Interviewer: Which surface of heat shock protein HspQ does this 65-residue minibinder cover?

Designer: It lies along a proline-rich loop and across a neighboring hydrophobic patch bordered by acidic residues. The structures and binding effects discussed here all come from computation rather than measurement.

Interviewer: The target sequence is: MSQPERIEIPDYFPVDVPRFAPGSVVRHRRYGYRGVVVDFDLSCRADEQWYESNQSKPDRDQAWYHILVDGSEICTYAAESNLQPDGSAEPITHELVGHFFEDYADGRYTRNDEIWPGWE

The starting binder is: QKSALLNSPMGMVFDKKENKIYIPDEKNGRVKVFDMDDPEAVAAYVLKEKPELRWLIVHLRRRAR

Modelled complex:
């Protein structure tokens, strides 16, 4: 085997793949809460003041998710690096679930056409 | 990386640098390429061929406003 194998690839990857589609149930690695992703941004859209107050300061240049937090009236904004899939398959209790989702099956929600206002 | 485009668990990928979306079009052995700023072109294809990607239409419309 004497092929000139390149194990290094160019710095640029043209592909950006958020791990979680809207409707995914996730768990926050740091704070432990569960929630459903309602939408995302391909990079952090929060202003610098909000970002600098973030305890972990995750990289802005990754996917950031708008999350309806289970068992609460809270909506959060979390970096992909702070999230993992939820393994419980339990539904999410939040007053806005019925407003943005039309079905729940196999541990996932299906989005309706309502636009998440997010950072308006 | 090499298979990220075709093996994405979401069934599509973004390219932020080129402002594009790539969606596998397996029936025709090709990849559809869309402008992120044209959610209606994506909607036309997705509603017909990839209804599981309806969330993408909503996402792109939010992005465009």
């Amino acid at each position: 085997m004497s092929q000139p194998e390149r194990i290094e690839i160019p710095d640029y990857f043209p592909v950006d793949v958020p791990r979680f589609a809207p409707g995914s149930v996730v768990r926050h690695r740091r704070y432990g809460y569960r929630g459903v992703v309602v939408d995302f941004d391909l990079s952090c859209r929060a202003d610098e003041q909000w970002y600098e107050s973030n305890q972990s300061k995750p990289d802005r240049d990754q996917a950031w998710y708008h999350i309806l937090v289970d068992g609460s009236e809270i909506c959060t904004y979390a970096a992909e690096s702070n999230l993992q899939p939820d393994g419980s398959a339990e539904p999410i209790t939040h007053e806005l679930v019925g407003h943005f989702f039309e079905d729940y099956a196999d541990g996932r929600y299906t989005r309706n056409d309502e636009i998440w206002p997010g950072w308006e | 990386q090499k298979s990220a485009l075709l093996n994405s668990p979401m069934g599509m990928v973004f390219d932020k640098k080129e402002n594009k979306i790539y969606i596998p079009d397996e029936k025709n052995g090709r990849v559809k390429v869309f402008d992120m700023d044209d959610p209606e072109a994506v909607a036309a294809y997705v509603l017909k061929e990839k209804p599981e990607l309806r969330w993408l239409i909503v996402h792109l419309r939010r992005r465009a406003r």

For the first round, rate F14Y+D15S+V58A+A64R as a modification to the binder.

Designer: Very harmful, the predictions say, so the start remains our reference, the best design so far. In the binder's first strand, Y14 loses the phenylalanine's contacts with target P18 and F40, and S15 lets go of target P14. In its second helix, A58 no longer reaches target I115, while position 64 has no lasting contact either way. This round alone cannot apportion the blame.

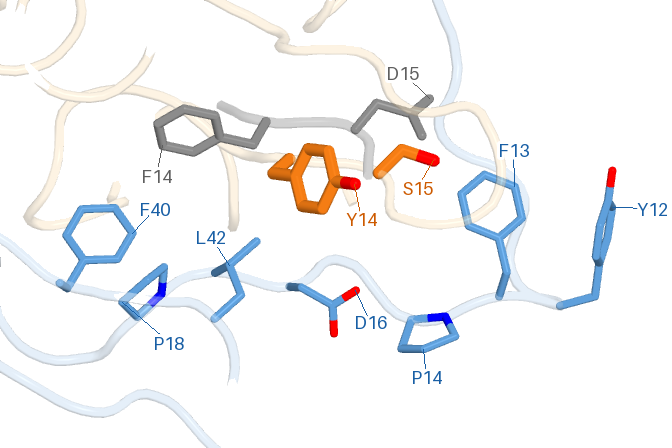
F14Y and D15S near target P14, D16, P18, F40 and L42, with old side chains gray, new ones orange and target residues blue. Throughout, dashed lines are the polar contacts of just the one model drawn; a bond that most other predictions lack is treated as absent in the text.

Interviewer: Does D15S alone weaken or strengthen the grip?

Designer: It is predicted to strengthen it, and this variant becomes the reference. The aspartate rests against target P14, whereas serine hydrogen-bonds to that proline's backbone. Removing a negative charge near target D16 may also help.

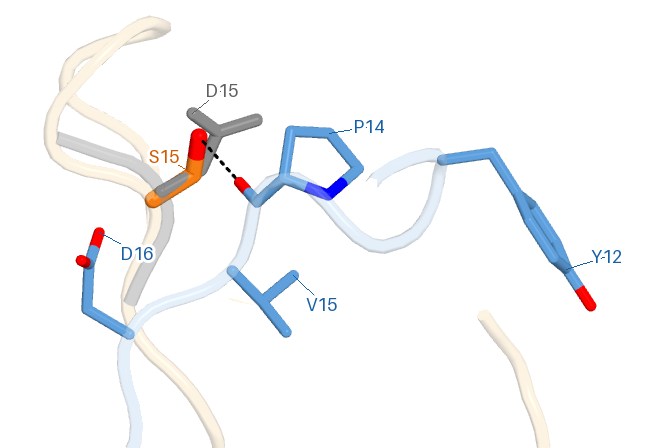
D15S beside target Y12, P14, V15 and D16.

Interviewer: Does the F14Y variant bind less well than the reference?

Designer: Yes, far less well in the prediction, so F14 stays. Tyrosine keeps the backbone hydrogen bond with target D16 but loses target P18 and F40. Binder M10 also parts from target F40, and binder K16 from target L42. The added hydroxyl probably fits poorly in this hydrophobic site, which could explain much of the first round.

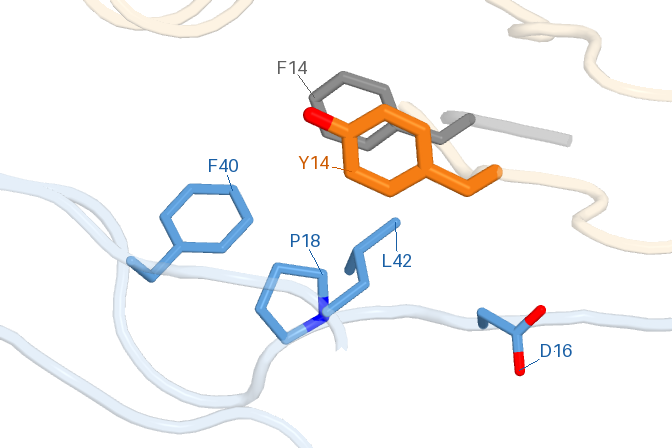
F14Y among target D16, P18, F40 and L42.

Interviewer: Good or bad for binding: F14R+K16G+M36V+V58M?

Designer: Very bad, as modelled, and none is kept. In the reference, binder F14, K16 and M36 all touch target L42, and V58 touches target D113 and I115. The variant cannot be placed reliably, so its contacts are unknown. A charge in the phenylalanine's site is one plausible cause.

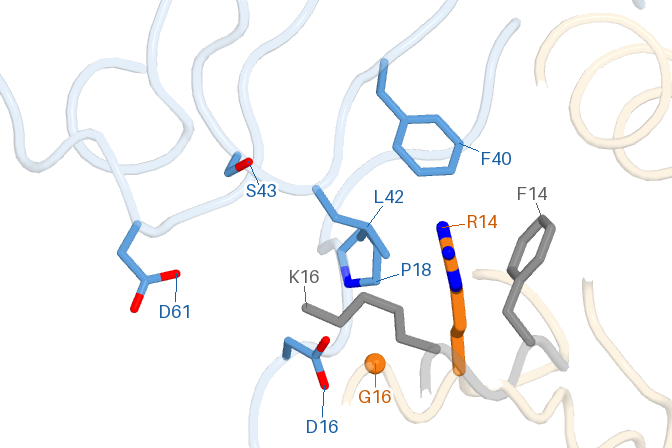
F14R and K16G with target D16, P18, F40, L42 and D61.

Interviewer: Is M10L+V13A+K16S+K32V likely to hurt the interaction?

Designer: No, it is expected to help, and the set enters the reference. Binder loop residue L10 trades target F40 for R19 and F20, while A13 keeps target V15 but loses V17. S16 hydrogen-bonds to target D16 but gives up L42 and D61.

In the binder's third strand, V32 meets target P4 and R6, where lysine has no stable contact, and binder D25 gains a salt bridge to R6. Valine suits a strand and removes a positive charge near that arginine, though no single substitution can take the credit.

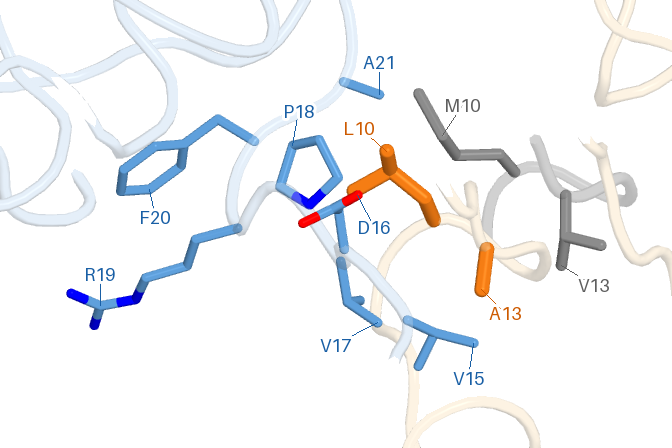
M10L and V13A along the target loop from V15 to A21.

Interviewer: Would S16K be considered an affinity-maturing change?

Designer: Yes, predicted affinity rises, and lysine returns to the reference. Serine reaches only target D16. The longer lysine lies against target D16 and L42, hydrogen-bonds to the L42 backbone and forms a salt bridge with target D61. Binder L10 also picks up target F40. The previous set apparently succeeds despite K16S.

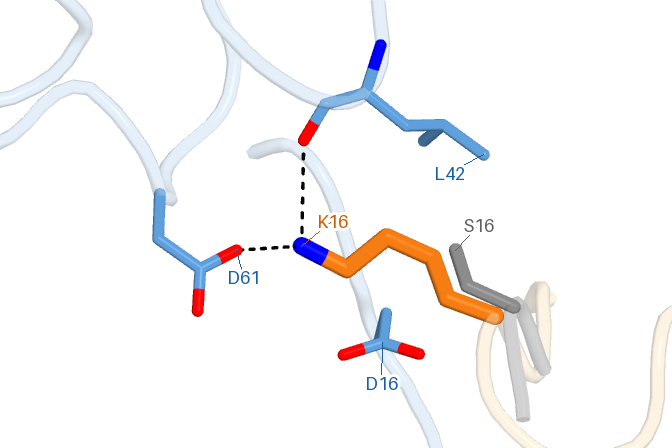
S16K with target D16, L42 and D61.

Interviewer: How would you rate A44I?

Designer: Most likely very harmful to binding, so alanine stays. It sits in the binder's first helix without a persistent target contact, and the variant has no dependable bound arrangement. Contacts do not explain this, although a bulky, branched side chain might disturb the binder's own fold.

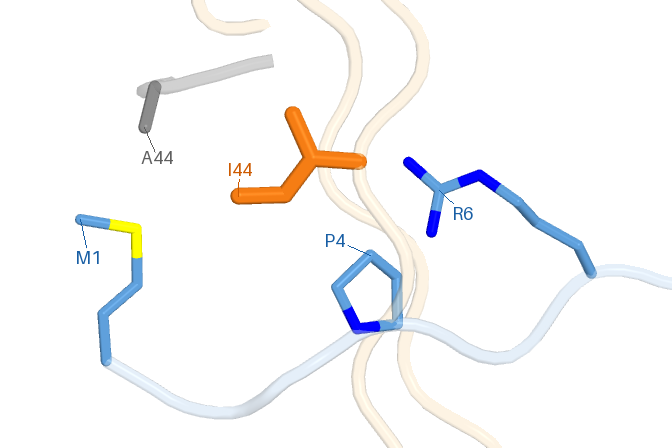
A44I laid onto the reference's pose, with target M1, P4 and R6.

Interviewer: Does R65M weaken or strengthen the grip?

Designer: Neither, the computed grip is essentially unchanged, and the reference stands. Both side chains at the binder's last position lean on target I115, suggesting that this contact needs no charge.

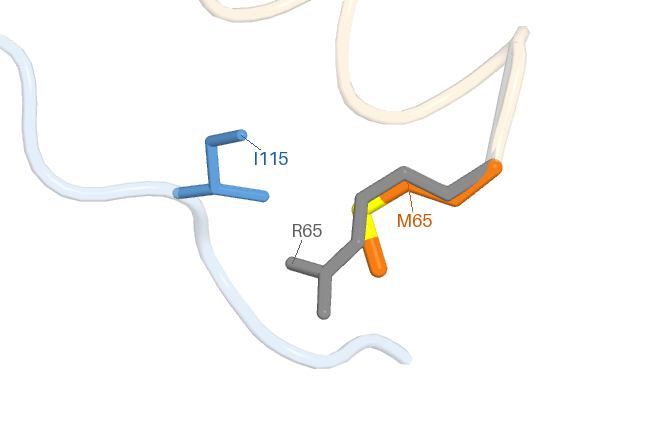
R65M beside target I115.

Interviewer: Does the K16R variant bind less well than the reference?

Designer: No, about as well by prediction, and lysine stays. Arginine preserves the contacts with target L42 and the salt bridge to target D61. An added salt bridge with target D16 brings no clear benefit, so either long, positive side chain seems sufficient.

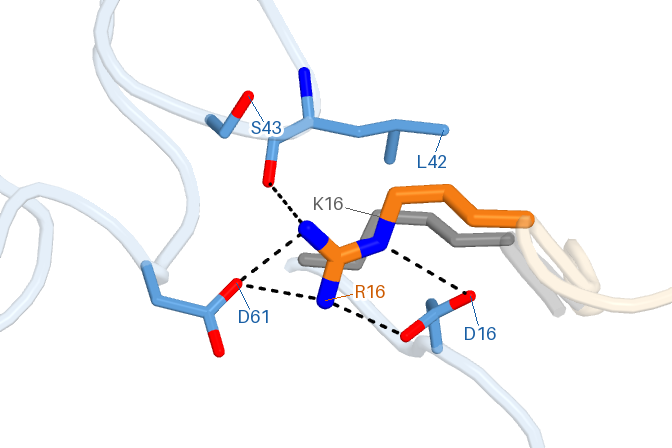
K16R with target D16, L42, S43 and D61.

Interviewer: Good or bad for binding: E40G?

Designer: Neither, as modelled, and it is not adopted. Neither residue at this position in the binder's first helix holds on to the target. Elsewhere, binder R30 shifts from target R6 to I7, with no evident consequence.

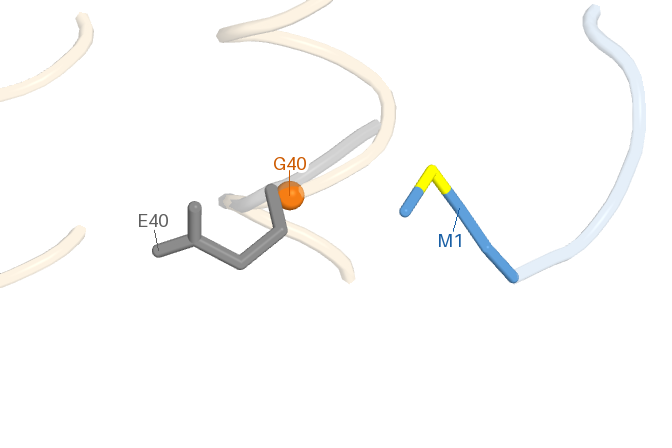
E40G with target M1.

Interviewer: Is L6H likely to hurt the interaction?

Designer: No, it is expected to stay about the same, and L6 remains. This binder loop leucine touches target I9, and the more polar histidine loses that contact. Binder R62 gains a hydrogen bond to the backbone of target G118, so the loss may be either minor or offset.

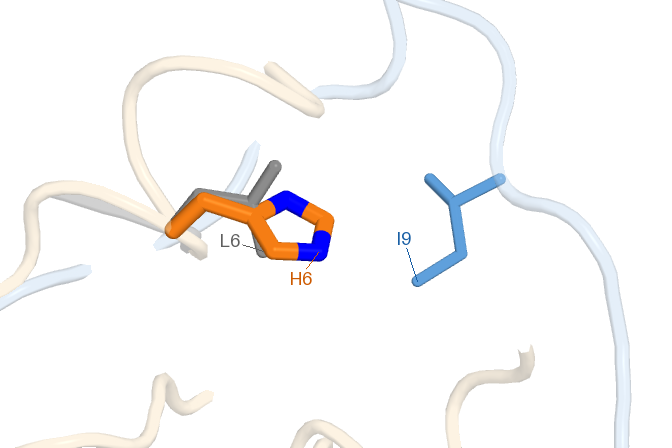
L6H near target I9.

Interviewer: Would V31Y count as affinity-maturing?

Designer: No, predicted affinity stays flat, so valine is retained. Both residues pair the binder's third strand with the backbone of target I7 and touch target I9. Tyrosine also spreads over target I7 and P10, but binder Y22 loses target V15 as other contacts rearrange. The backbone pairing may matter more than side-chain size.

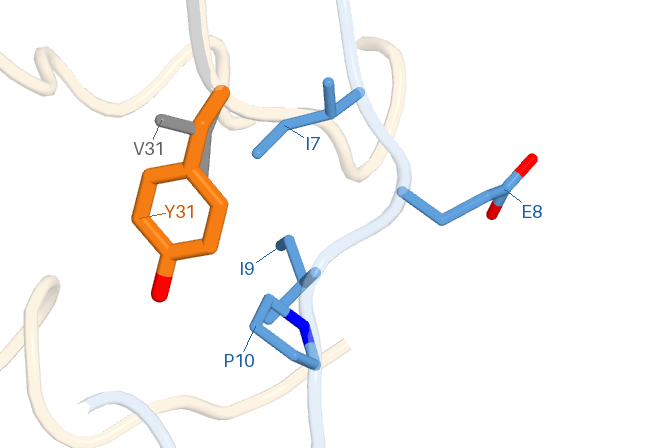
V31Y alongside target I7, E8, I9 and P10.

Interviewer: Rate R65Q for its effect on binding.

Designer: Neutral, most likely, leaving the reference unchanged. Glutamine is modelled against target I115 just as arginine and methionine are, so this end of the binder appears tolerant of different chemistries.

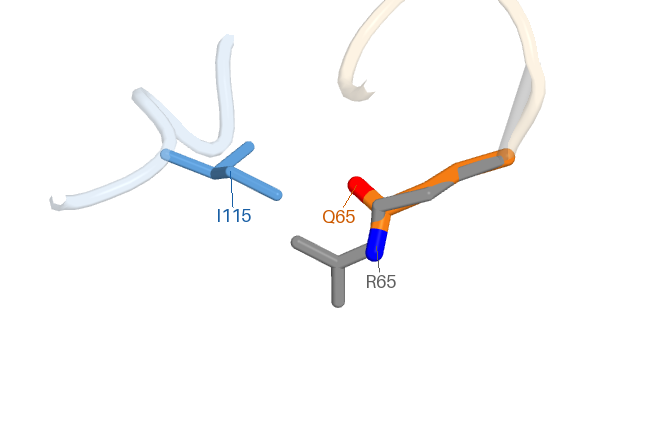
R65Q next to target I115.

Interviewer: Does R30K loosen or tighten the hold?

Designer: Neither, according to the prediction, and R30 stays. In the binder's third strand, arginine lies against target R6, while lysine moves to target I7 and E8 and forms a salt bridge with the glutamate. Such a pair may gain little if water competes for both charges.

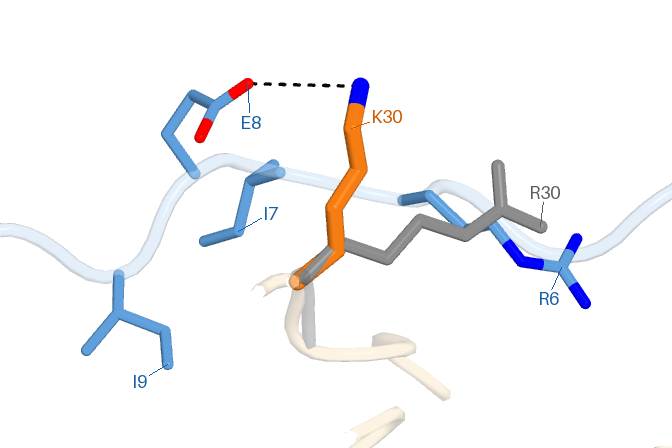
R30K beside target R6, I7, E8 and I9.

Interviewer: Does the K16N variant bind less well than the reference?

Designer: Yes, predicted binding is weaker, so lysine is kept. Asparagine retains the backbone hydrogen bond to target D16 and still touches target L42, but loses the bond to the L42 backbone and the salt bridge with target D61. Binder L10 also slips off target F40. Like serine, asparagine probably lacks the necessary reach and charge.

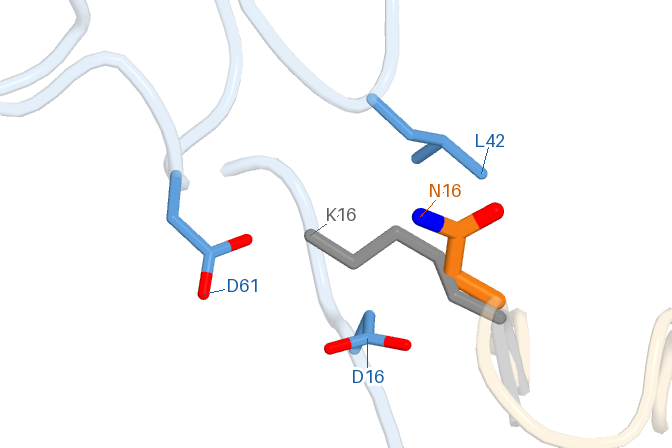
K16N with target D16, L42 and D61.

Interviewer: Good or bad for binding: V32Y?

Designer: Neither good nor bad, as computed, and valine stays. Binder V32 touches target P4 in the current reference, and tyrosine extends to target R6 as well. There seems to be room for a ring but little reward for it.

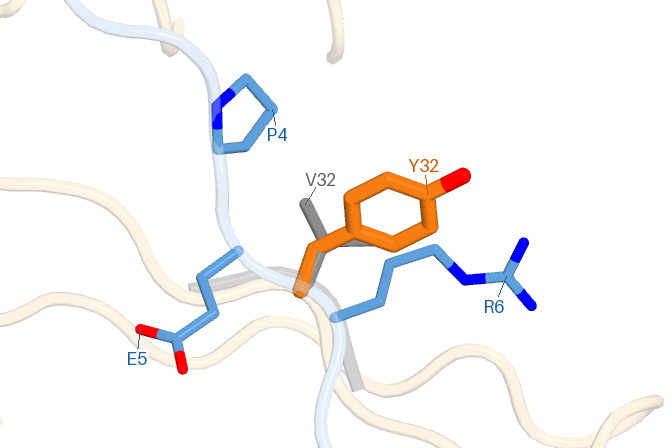
V32Y near target P4, E5 and R6.

Interviewer: Is F14H likely to hurt the interaction?

Designer: Yes, it is predicted to hurt badly, so F14 remains. Histidine keeps the backbone bond with target D16 and touches target P18 and L42, but loses target F40. Binder L10 loses target R19 and F40 too. As with tyrosine, a more polar ring fails to engage F40, suggesting that aromatic character alone is not enough.

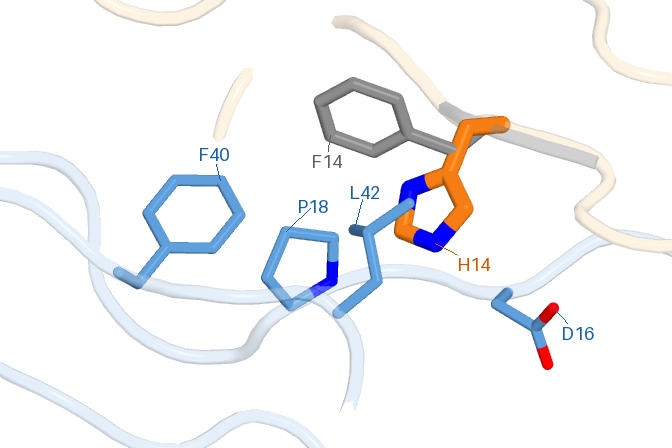
F14H among target D16, P18, F40 and L42.

Interviewer: Which design ranks best overall?

Designer: The one carrying M10L+V13A+D15S+K32V, with K16 as in the start. Its predicted binding is far better than the starting binder's, and its interface is modelled with confidence.

Its sequence is: QKSALLNSPLGMAFSKKENKIYIPDEKNGRVVVFDMDDPEAVAAYVLKEKPELRWLIVHLRRRAR

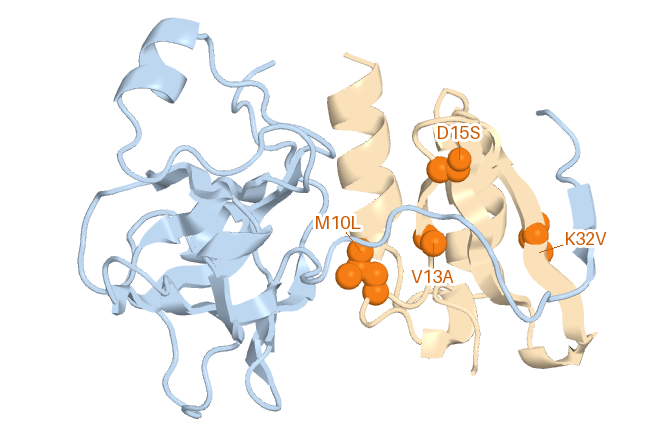
The whole final complex, with the target pale blue, the binder pale orange and side chains that differ from the start as orange spheres.

Interviewer: What does this target want from a binder?

Designer: The predictions favor phenylalanine at binder position 14, against target P18, F40 and L42, and a long, positive side chain at 16 that reaches target D61. They prefer serine to aspartate at 15, although its bond to target P14 does not persist in the final design. Binder L10, A13 and V32 are favored as a group.

Around these, binder V31 and V33 pair with the backbone of target I7 and E5. On the second helix, W55 covers target A21, P22 and F40, V58 meets target I115, and H59 hydrogen-bonds to target D39. Binder R54 forms salt bridges with target E102 and D113, and R62 with target D39 and D41. None of those helix positions is varied alone, so their importance is inferred from contacts.

Binder positions 6, 30, 31, 32, 40 and 65 accept the alternatives tried singly with little predicted change. The predictions argue against polar rings at 14, short neutral side chains at 16, and isoleucine in place of the small alanine at 44.